Biochemist: What surface does this 85-residue minibinder cover on its target, guanylate kinase from Actinomycetes? Here are the two sequences.
Target: MSATTRKPRPGEIHGVHYYFVDDAEFDRMIEAGEFLEWAEFAGSRYGTPRQPVLEKLAAGVPTLLEIDLQGARQVREAMPEALLVFLAPPSWDELVRRLVGRGTEPPDVIQRRLEAAEAELAAEKEFDVTLVNTSVEDVVRKLLALMHVS
Starting binder: RSPERRRALEDALRRELEITNEADRLLAEGLSAEETFDRVERMAHESSNPAASGVLFNLPGLFANGPEVGFIFRRFVILRPPPSQ

Backbone model:
Amino acid sequence: MSATTRKPRPGEIHGVHYYFVDDAEFDRMIEAGEFLEWAEFAGSRYGTPRQPVLEKLAAGVPTLLEIDLQGARQVREAMPEALLVFLAPPSWDELVRRLVGRGTEPPDVIQRRLEAAEAELAAEKEFDVTLVNTSVEDVVRKLLALMHVS
Amino acid sequence: RSPERRRALEDALRRELEITNEADRLLAEGLSAEETFDRVERMAHESSNPAASGVLFNLPGLFANGPEVGFIFRRFVILRPPPSQ
């Protein structure tokens, strides 16, 4: 469960949807090394606290976290024993189709996407395992196998 | 015992992938990162039973560092318990 500096919306409950904390507590958690990873989005910060994850591992529960590239780099530093998995698009044609989109985007938008995609591809070598993104069911099966779930 | 844990983990993982696939679809249709996040955060909150699963995602973090291509390339961290001896 993520911790966040965003205020709860109606119907959101601390300890159910997020750990809601103020900026001072979030800063303290960063300085104390209490996050596996954190990021900022839309003026708020969100992070994965390390201690709840460590408690699950100590209880024999394997853990899977989906994250962005910078989050993966943070986890690599925080937990060098982690298995990093890269899920690649099924083909070059599918990658290009996704980057171009509907073809109505301004050229500068498509160029920024191409540059971002190149950086992501260059980062594949930082990962321990590459899987191909074929179907939800196939990806689930392969991820469970990597988690050693029988 | 073990089959029940596996099914719960499998269901949680399938749900997470469906939520992030929906985010990817909405971004490809031209919604902003904020509009997309608002939609899929609601999906995550409505379907979550996180207490029982080892499946975690920092959904807003997935938008922070490369929202335009963040879901074309997916990344996972797997943490396994130490081997029992």

Structural biologist: A largely greasy one with a charged rim. The binder's only strand, Arg74 to Leu79, pairs backbone to backbone with two target strands, around the target's Leu65 and Val85. Its first helix lies along the target's Val140 and Leu144, and its second reaches the target's Phe41 and Tyr18. Charges such as the target's Arg9, Glu66 and Glu137 ring the patch. Structures and outcomes alike are computed, not measured: each effect comes from comparing the interface scores of a structure prediction model.

Biochemist: The starting design is our first template. Could you say whether Glu41 to Phe, Ile72 to Tyr and Val77 to Phe, made together, are a favourable change for binding the target?

Structural biologist: No, unfavourable: the prediction is far worse, and the template stays. Glu41, on helix 2, forms salt bridges with the target's Arg6 and Arg9, and Phe cannot. Tyr72 swaps the target's Pro89 for Leu95 and Leu99, while Phe77 still packs on Val75 and Leu84. The lost charge pairing is a likely cause, though the edits came together.

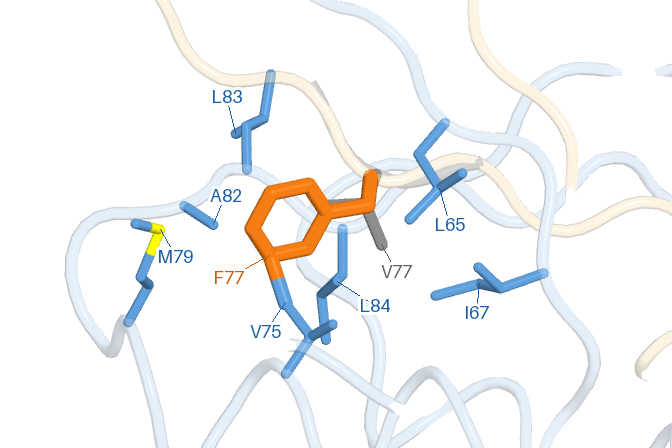
Val77 to Phe in the binder, old side chain gray and new one orange, beside the target's Leu65, Val75 and Leu84 in blue. Here and below, any dashes link polar atoms that lie close in one sampled model; the text counts only contacts that most of the models share.

Biochemist: Would it be possible to tell me how binding shifts, if at all, with Arg74 to Tyr, Val77 to Met and Pro81 to Thr?

Structural biologist: It shifts downward in the prediction, so the template is unchanged. Arg74 opens the strand with a salt bridge to the target's Glu66; uncharged Tyr gives that up and packs on the target's Phe86. Met77 keeps its backbone pairing with the target's Leu65. Thr81, in the end loop, trades the target's Gly60, Val61 and Pro62 for Leu57. Losing the Arg74 charge pair probably hurts.

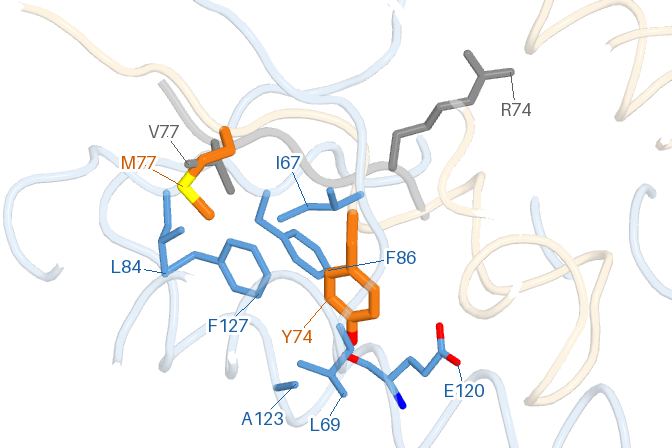
Val77 to Met and Arg74 to Tyr in the binder, near the target's Ile67, Leu84, Phe86 and Glu120.

Biochemist: Next, Thr20 to Tyr, Ile72 to Val and Val77 to Ala. Is this binder a worse binder than the template?

Structural biologist: Yes, it is predicted to bind worse, and the template stands. Thr20, on helix 1, loses its hydrogen bond to the target's Glu66, though Tyr still packs there. Val72 shifts to the target's Leu95 and Leu99. Ala77 no longer touches the target's Ile67, Val75 or Leu84, so the smaller side chain may leave that greasy pocket underfilled.

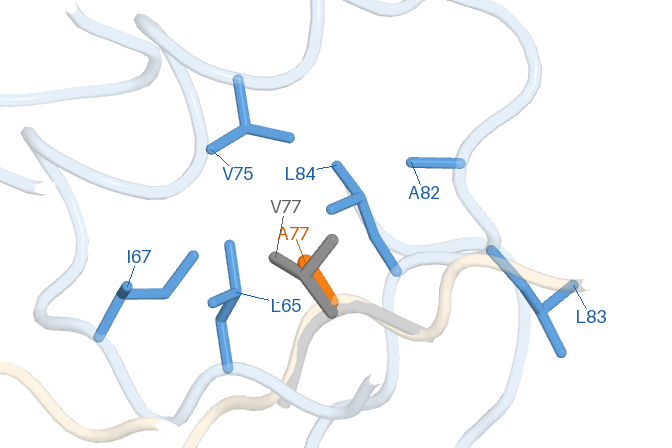
Val77 to Ala in the binder, with the target's Leu65, Ile67, Val75 and Leu84.

Biochemist: Are Leu17 to Ile, Ile72 to Val and Phe76 to Ile together a favourable change?

Structural biologist: No, unfavourable: they are predicted to be worse and are not kept. Yet the contacts barely explain it. Ile17 still packs on the target's Val136 and Val139, and Val72 still meets Pro89 and Arg98. Ile76, mid-strand, keeps the target's Leu64 and Leu143 but loses Leu87, perhaps because it lacks the reach of an aromatic ring.

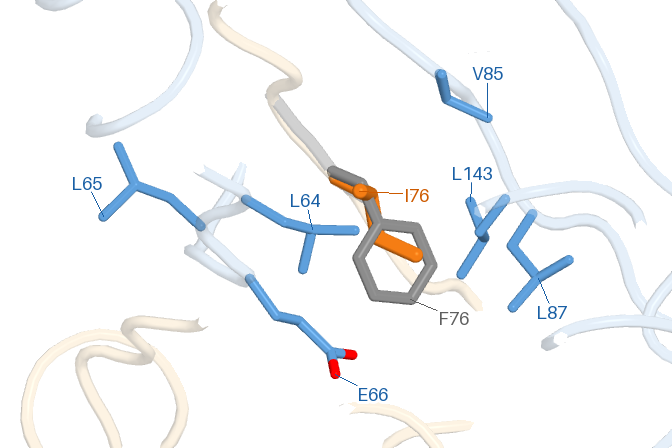
Phe76 to Ile in the binder, beside the target's Leu64, Glu66, Val85, Leu87 and Leu143.

Biochemist: How does binding shift, if at all, with Gly30 to Met, Asn58 to Tyr and Arg80 to Glu?

Structural biologist: It shifts far downward in the model, and the template remains. Met30 sits in a loop with no steady target contact, as Gly did. Tyr58 actually adds contacts, including the target's Ile67. Arg80, just after the strand, hydrogen-bonds to the target's His148, and Glu loses that bond. The reversed charge is one plausible culprit, but nothing isolates it.

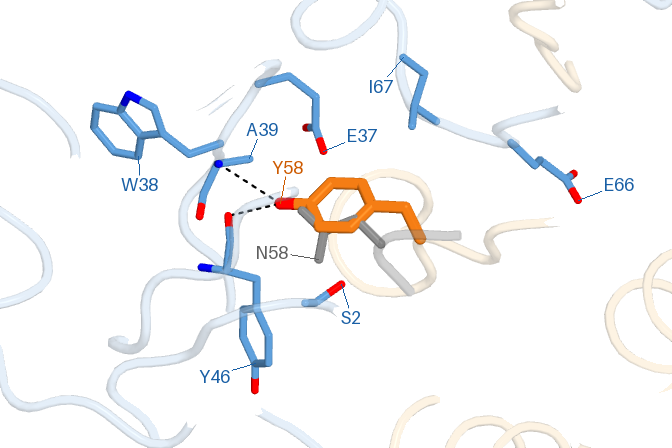
Asn58 to Tyr in the binder, with the target's Ser2, Glu37, Tyr46 and Glu66.

Biochemist: Is the binder worse after Leu9 to Met, Leu56 to Gln and Pro60 to Ala?

Structural biologist: No, it is predicted to bind about the same, so the template is kept. Met9, on helix 1, still packs on the target's Leu144 and Met147. Gln56, in a loop, drops the target's Thr63 but gains a hydrogen bond to the backbone of Met1. Ala60 keeps the target's Phe41 and Tyr46. The modest exchanges may simply balance.

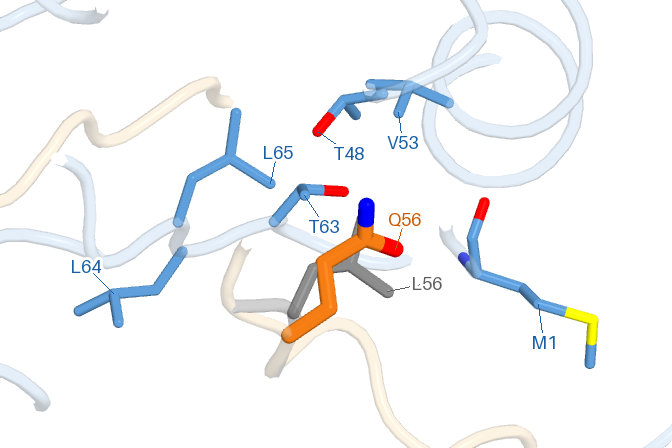
Leu56 to Gln in the binder, near the target's Met1, Thr63, Leu64 and Leu65.

Biochemist: Could you say whether Thr20 to Gly, Ser48 to Glu and Asn65 to Asp are favourable?

Structural biologist: Neutral, neither favourable nor harmful by prediction, and the template stays. Gly20 gives up the hydrogen bond to the target's Glu66. Position 48 has no steady target contact before or after. Asp65, in a loop, swaps a hydrogen bond with the target's Asp68 for a like charge. That ought to cost something, and the contacts don't show clearly what offsets it.

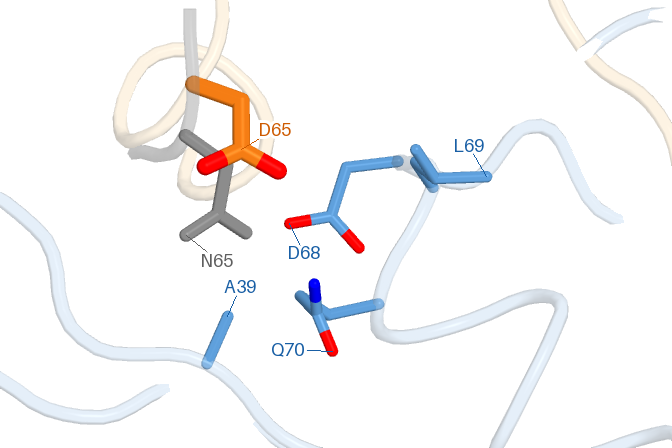
Asn65 to Asp in the binder, with the target's Asp68, Leu69 and Gln70.

Biochemist: And how does binding shift, if at all, with Leu13 to Phe, Asn58 to Leu and Leu79 to Tyr?

Structural biologist: Downward, in the prediction, leaving the template in place. Phe13, on helix 1, still packs on the target's Leu64, Val140 and Leu144. Tyr79, at the strand's end, gains neighbours such as the target's Leu36 and Val53. Leu58 loses hydrogen bonds to the target's Ser2, Glu37 and Tyr46 backbone. Putting a greasy side chain in that polar spot is the likeliest fault.

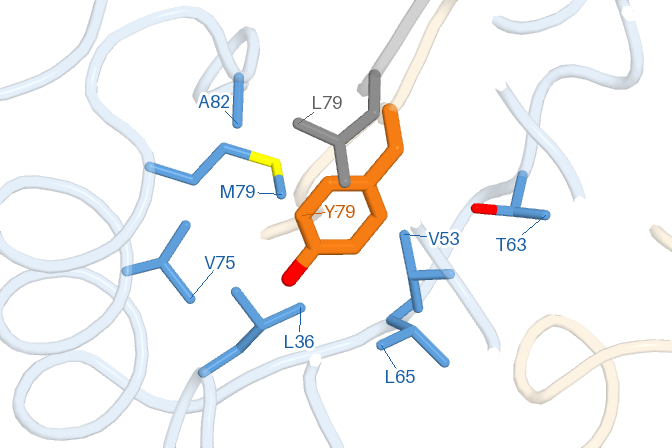
Leu79 to Tyr in the binder, beside the target's Leu36, Val53, Val75 and Met79.

Biochemist: Is it a worse binder after Gly54 to Leu, Phe76 to Lys and Ile78 to Trp?

Structural biologist: Yes, far worse as predicted, and the template is untouched. Leu54 loses the loop's backbone pairing with the target's Leu64. Lys76 gains a salt bridge with the target's Glu66 but drops Leu87 and Leu143. Trp78 gives up Val85 and Leu146. A charge among greasy neighbours probably contributes, alongside the lost loop pairing.

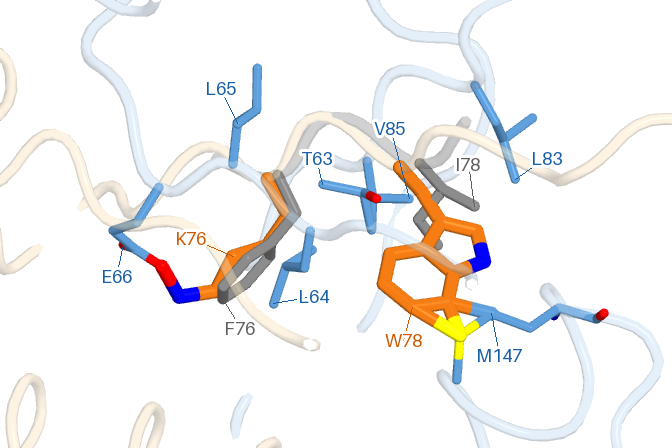
Ile78 to Trp and Phe76 to Lys in the binder, with the target's Leu64, Glu66, Leu83 and Met147.

Biochemist: Are Val77 to Gly, Ile78 to Leu and Leu79 to Ala a favourable change?

Structural biologist: No, unfavourable: far worse in the prediction, so they are dropped. All three neighbours in the strand lose their steady target contacts, including the backbone pairing with the target's Leu65, Leu83 and Thr63, and the binder settles differently. Trimming side chains at 77 and 79 probably weakens the strand's hold, but the edits can't be separated.

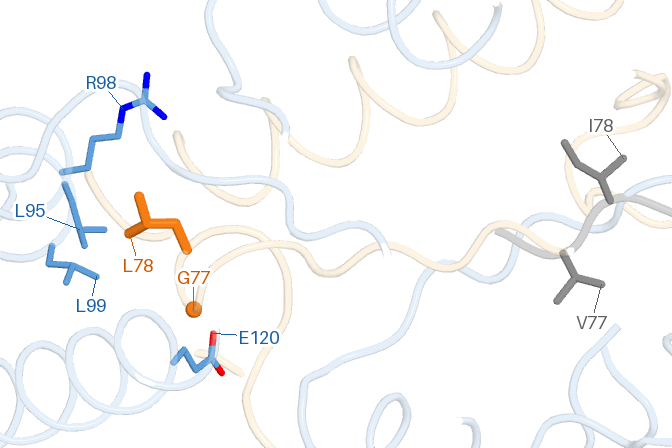
Ile78 to Leu and Val77 to Gly, with the old binder laid onto the new pose near the target's Leu95, Arg98, Leu99 and Glu120.

Biochemist: What shift, if any, comes with Leu13 to Asn, Phe37 to Leu and Glu41 to Thr?

Structural biologist: A large downward one, by prediction; the template holds. None of the new residues keeps a steady target contact. Leu13 had packed on the target's Val140 and Leu144, Phe37 on Phe41, and Glu41 had bridged Arg6 and Arg9. The round removes grease and charge together, either of which could matter.

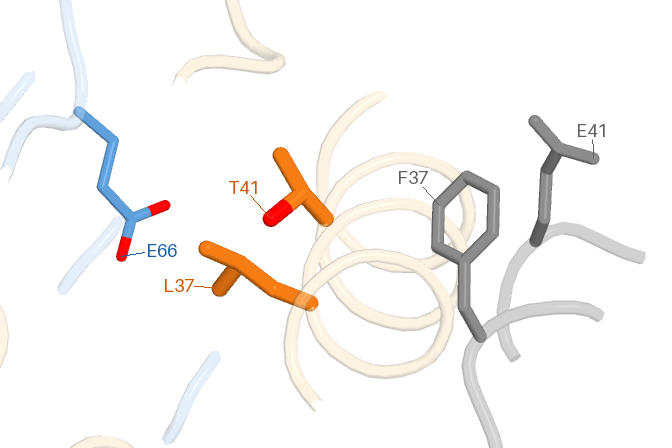
Glu41 to Thr and Phe37 to Leu, with the old binder laid onto the new pose near the target's Glu66.

Biochemist: Is the binder worse with Leu9 to Ile, Asn65 to His and Val77 to Ile?

Structural biologist: No, it is predicted to bind about the same, and the template carries on. Ile9 keeps the target's Leu144, Met147 and Val149. His65 keeps its hydrogen bond to the target's Asp68 and adds Gln70. Ile77 keeps Ile67, Val75 and Leu84. Similar size and greasiness at 9 and 77 fit the flat result.

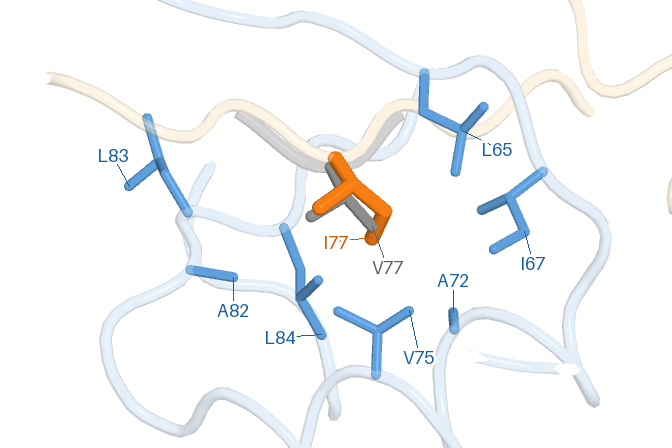
Val77 to Ile in the binder, beside the target's Ile67, Ala72, Val75 and Leu84.

Biochemist: Could you say whether Arg6 to Ala, Gly54 to Asn and Phe63 to His are favourable?

Structural biologist: No, unfavourable: worse in the prediction, with no change to the template. Ala6, on helix 1, only grazes the target's Val149 and Ser150, where Arg packed and hydrogen-bonded. Asn54 keeps the backbone pairing with the target's Leu64 and adds a hydrogen bond to the backbone of Pro62. His63 still packs on the target's Phe41. Arg6's lost reach is the clearest deficit.

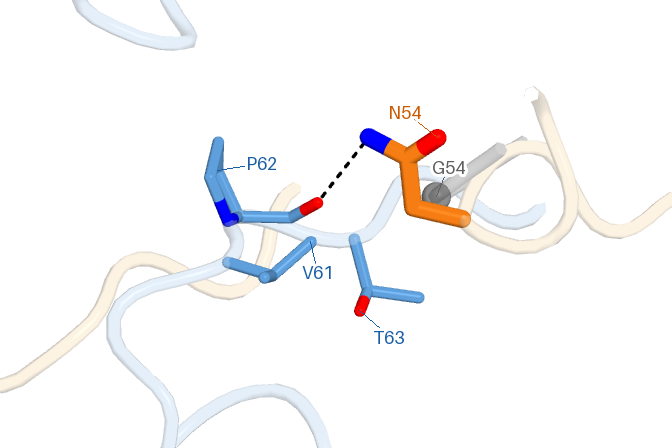
Gly54 to Asn in the binder, with the target's Val61, Pro62 and Thr63.

Biochemist: How does binding shift, if at all, with Ala33 to Pro, Arg75 to Lys and Leu79 to Met?

Structural biologist: Upward, by prediction, and all three edits enter the template. Pro33, on helix 2, still packs on the target's Phe41. Lys75, in the strand, preserves the positive charge and the salt bridge with the target's Glu120. Met79 gives up Ala82 but reaches Val53 and Thr63. Those new contacts may help, though the gain can't be pinned on one edit.

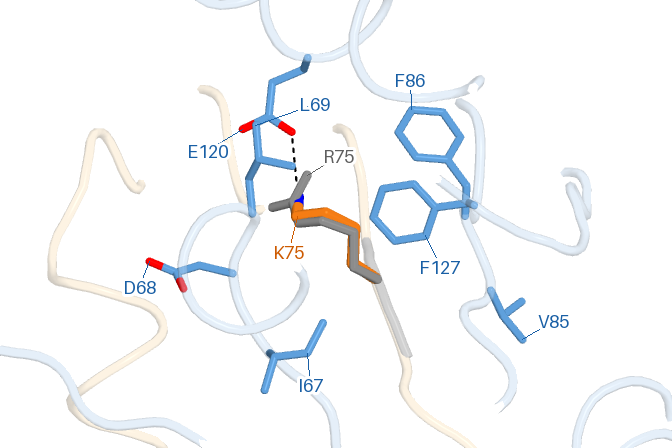
Arg75 to Lys in the binder, near the target's Asp68, Leu69, Glu120 and Phe127.

Biochemist: Against that new template, is the binder worse after Leu13 to Met, Ala28 to Gln and Ser53 to Trp?

Structural biologist: No, about the same, as modelled, so these are not carried forward. Met13 keeps every greasy contact of Leu13 and adds the target's Met147. Gln28, late in helix 1, now packs on the target's Arg98. Trp53, in a loop, merely grazes the target's Val61 and Pro62, as Ser did, so its bulk seems to buy little.

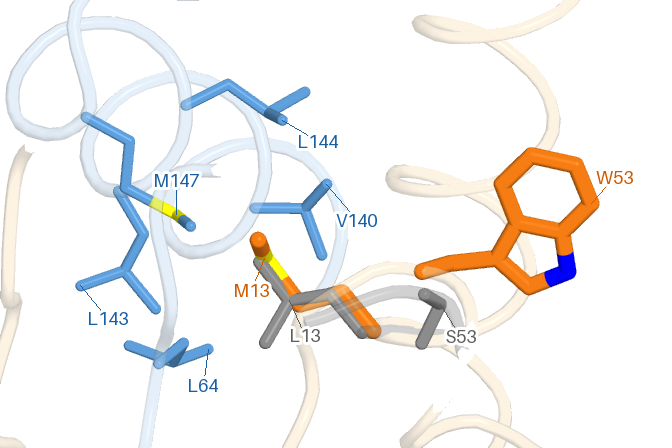
Leu13 to Met and Ser53 to Trp in the binder, with the target's Leu64, Val140, Leu144 and Met147.

Biochemist: Are Asn21 to Phe, Asp24 to Asn and Arg80 to His favourable together?

Structural biologist: No, unfavourable: predicted worse, and the template stays. Phe21, on helix 1, finds no steady contact. Asn24 loses Asp24's salt bridge with the target's Arg98, as expected once the charge is gone. His80 still packs on the target's Met147 and His148 but no longer hydrogen-bonds to His148's side chain. The missing salt bridge is a reasonable suspect.

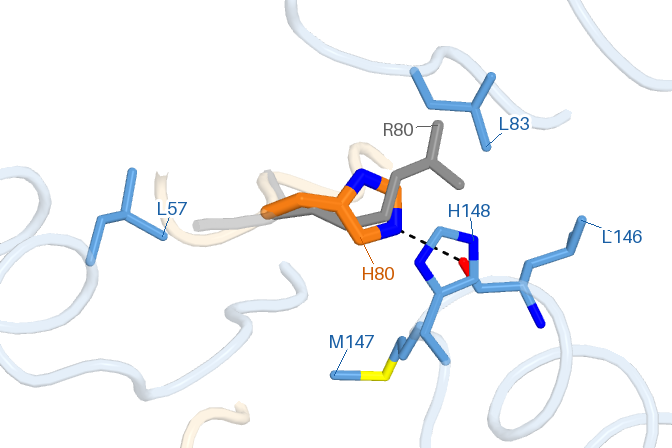
Arg80 to His in the binder, beside the target's Leu83, Leu146, Met147 and His148.

Biochemist: Does binding shift with Pro60 to Ala, Phe76 to Tyr and Met79 to Phe?

Structural biologist: It doesn't shift, in the prediction, and the template is kept. Ala60, on helix 3, loses the target's Tyr18 but keeps Tyr46. Tyr76 holds all of Phe76's contacts, which suits a similar aromatic ring. Phe79 adds the target's Leu36, Val75 and Ala82, yet the wider packing brings no predicted gain.

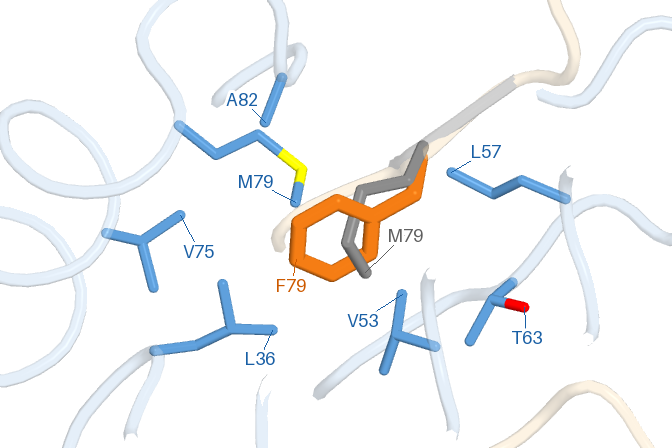
Met79 to Phe in the binder, with the target's Leu36, Val53, Val75 and Ala82.

Biochemist: Now Arg1 to Gln, Leu9 to Asn and Leu56 to Gln. Is the result a worse binder than the template?

Structural biologist: No, it is predicted to bind better, and all three edits join the template. Gln1, formerly an Arg without steady contact, now hydrogen-bonds to the target's His148 and to the backbone of Val149. Asn9 leaves Leu144 and Val149 but hydrogen-bonds to His148 and the backbone of Pro62. Gln56 does so to the backbone of Met1. Polar side chains seem to suit this rim, though credit stays shared.

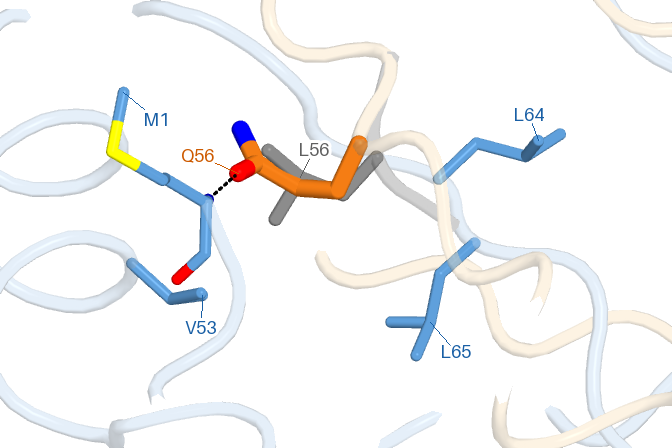
Leu56 to Gln in the binder, near the target's Met1, Val53, Leu64 and Leu65.

Biochemist: Could you say whether Arg14 to Ala, Asn58 to Phe and Met79 to Leu are favourable?

Structural biologist: No, unfavourable: far worse in the prediction, so the template stands. Ala14, on helix 1, loses the salt bridge with the target's Glu137. Phe58 loses the hydrogen bond to the backbone of the target's Glu66. Leu79 gives up Val53 and Thr63. The lost polar links at 14 and 58 look costly, but no single edit is isolated.

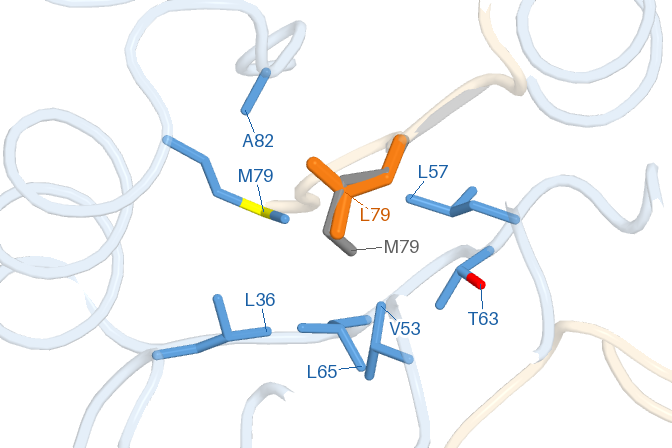
Met79 to Leu in the binder, with the target's Val53, Leu57, Thr63 and Met79.

Biochemist: Which design is the best overall, then?

Structural biologist: The template from the Arg1, Leu9 and Leu56 round. It differs from the start by Arg1 to Gln, Leu9 to Asn, Ala33 to Pro, Leu56 to Gln, Arg75 to Lys and Leu79 to Met, and is predicted to bind better than the start.
Final binder: QSPERRRANEDALRRELEITNEADRLLAEGLSPEETFDRVERMAHESSNPAASGVQFNLPGLFANGPEVGFIFRKFVIMRPPPSQ

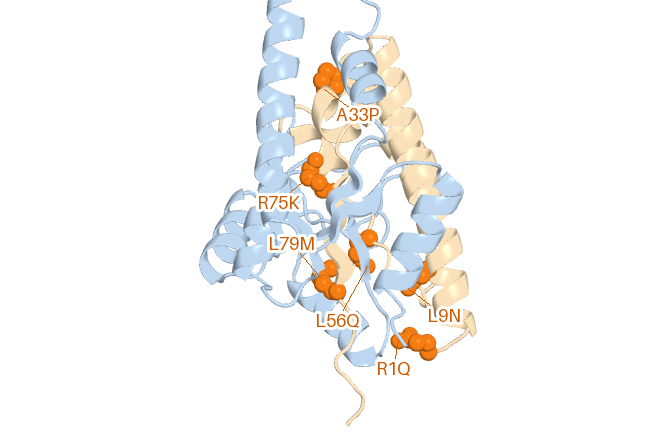
The whole final complex, target pale blue and binder pale orange, with the side chains that differ from the start as orange spheres.

Biochemist: What does this target want from a binder?

Structural biologist: The predictions favor a strand that stays paired on both sides and carries greasy side chains inward. At 77, Val or Ile holds up, while Phe, Met, Ala and Gly all appear in losing rounds. At 76 they favor an aromatic: Phe and Tyr are level, and Ile and Lys fall in losing rounds. At 13, Leu or Met serves. Met at 79 belongs to a winning round, and Phe matches it.

Biochemist: And around the rim?

Structural biologist: Keep the charge partners: Arg14 for the target's Glu137, Asp24 for Arg98, Glu41 for Arg6 and Arg9, Arg74 for Glu66, and a positive residue at 75 for Glu120. Every round that removes one of the first four is predicted to be worse. Keep Asn58 too, since Tyr, Leu and Phe there all sit in losing rounds. Near the target's His148 and Met1, polar side chains at 1, 9 and 56 look promising, although Gln56 also appears in a flat round. Avoid burying charge at 76 or stripping the strand's side chains. Because edits came in threes, these are leanings, not proofs, and whether any of these designs really binds is unknown.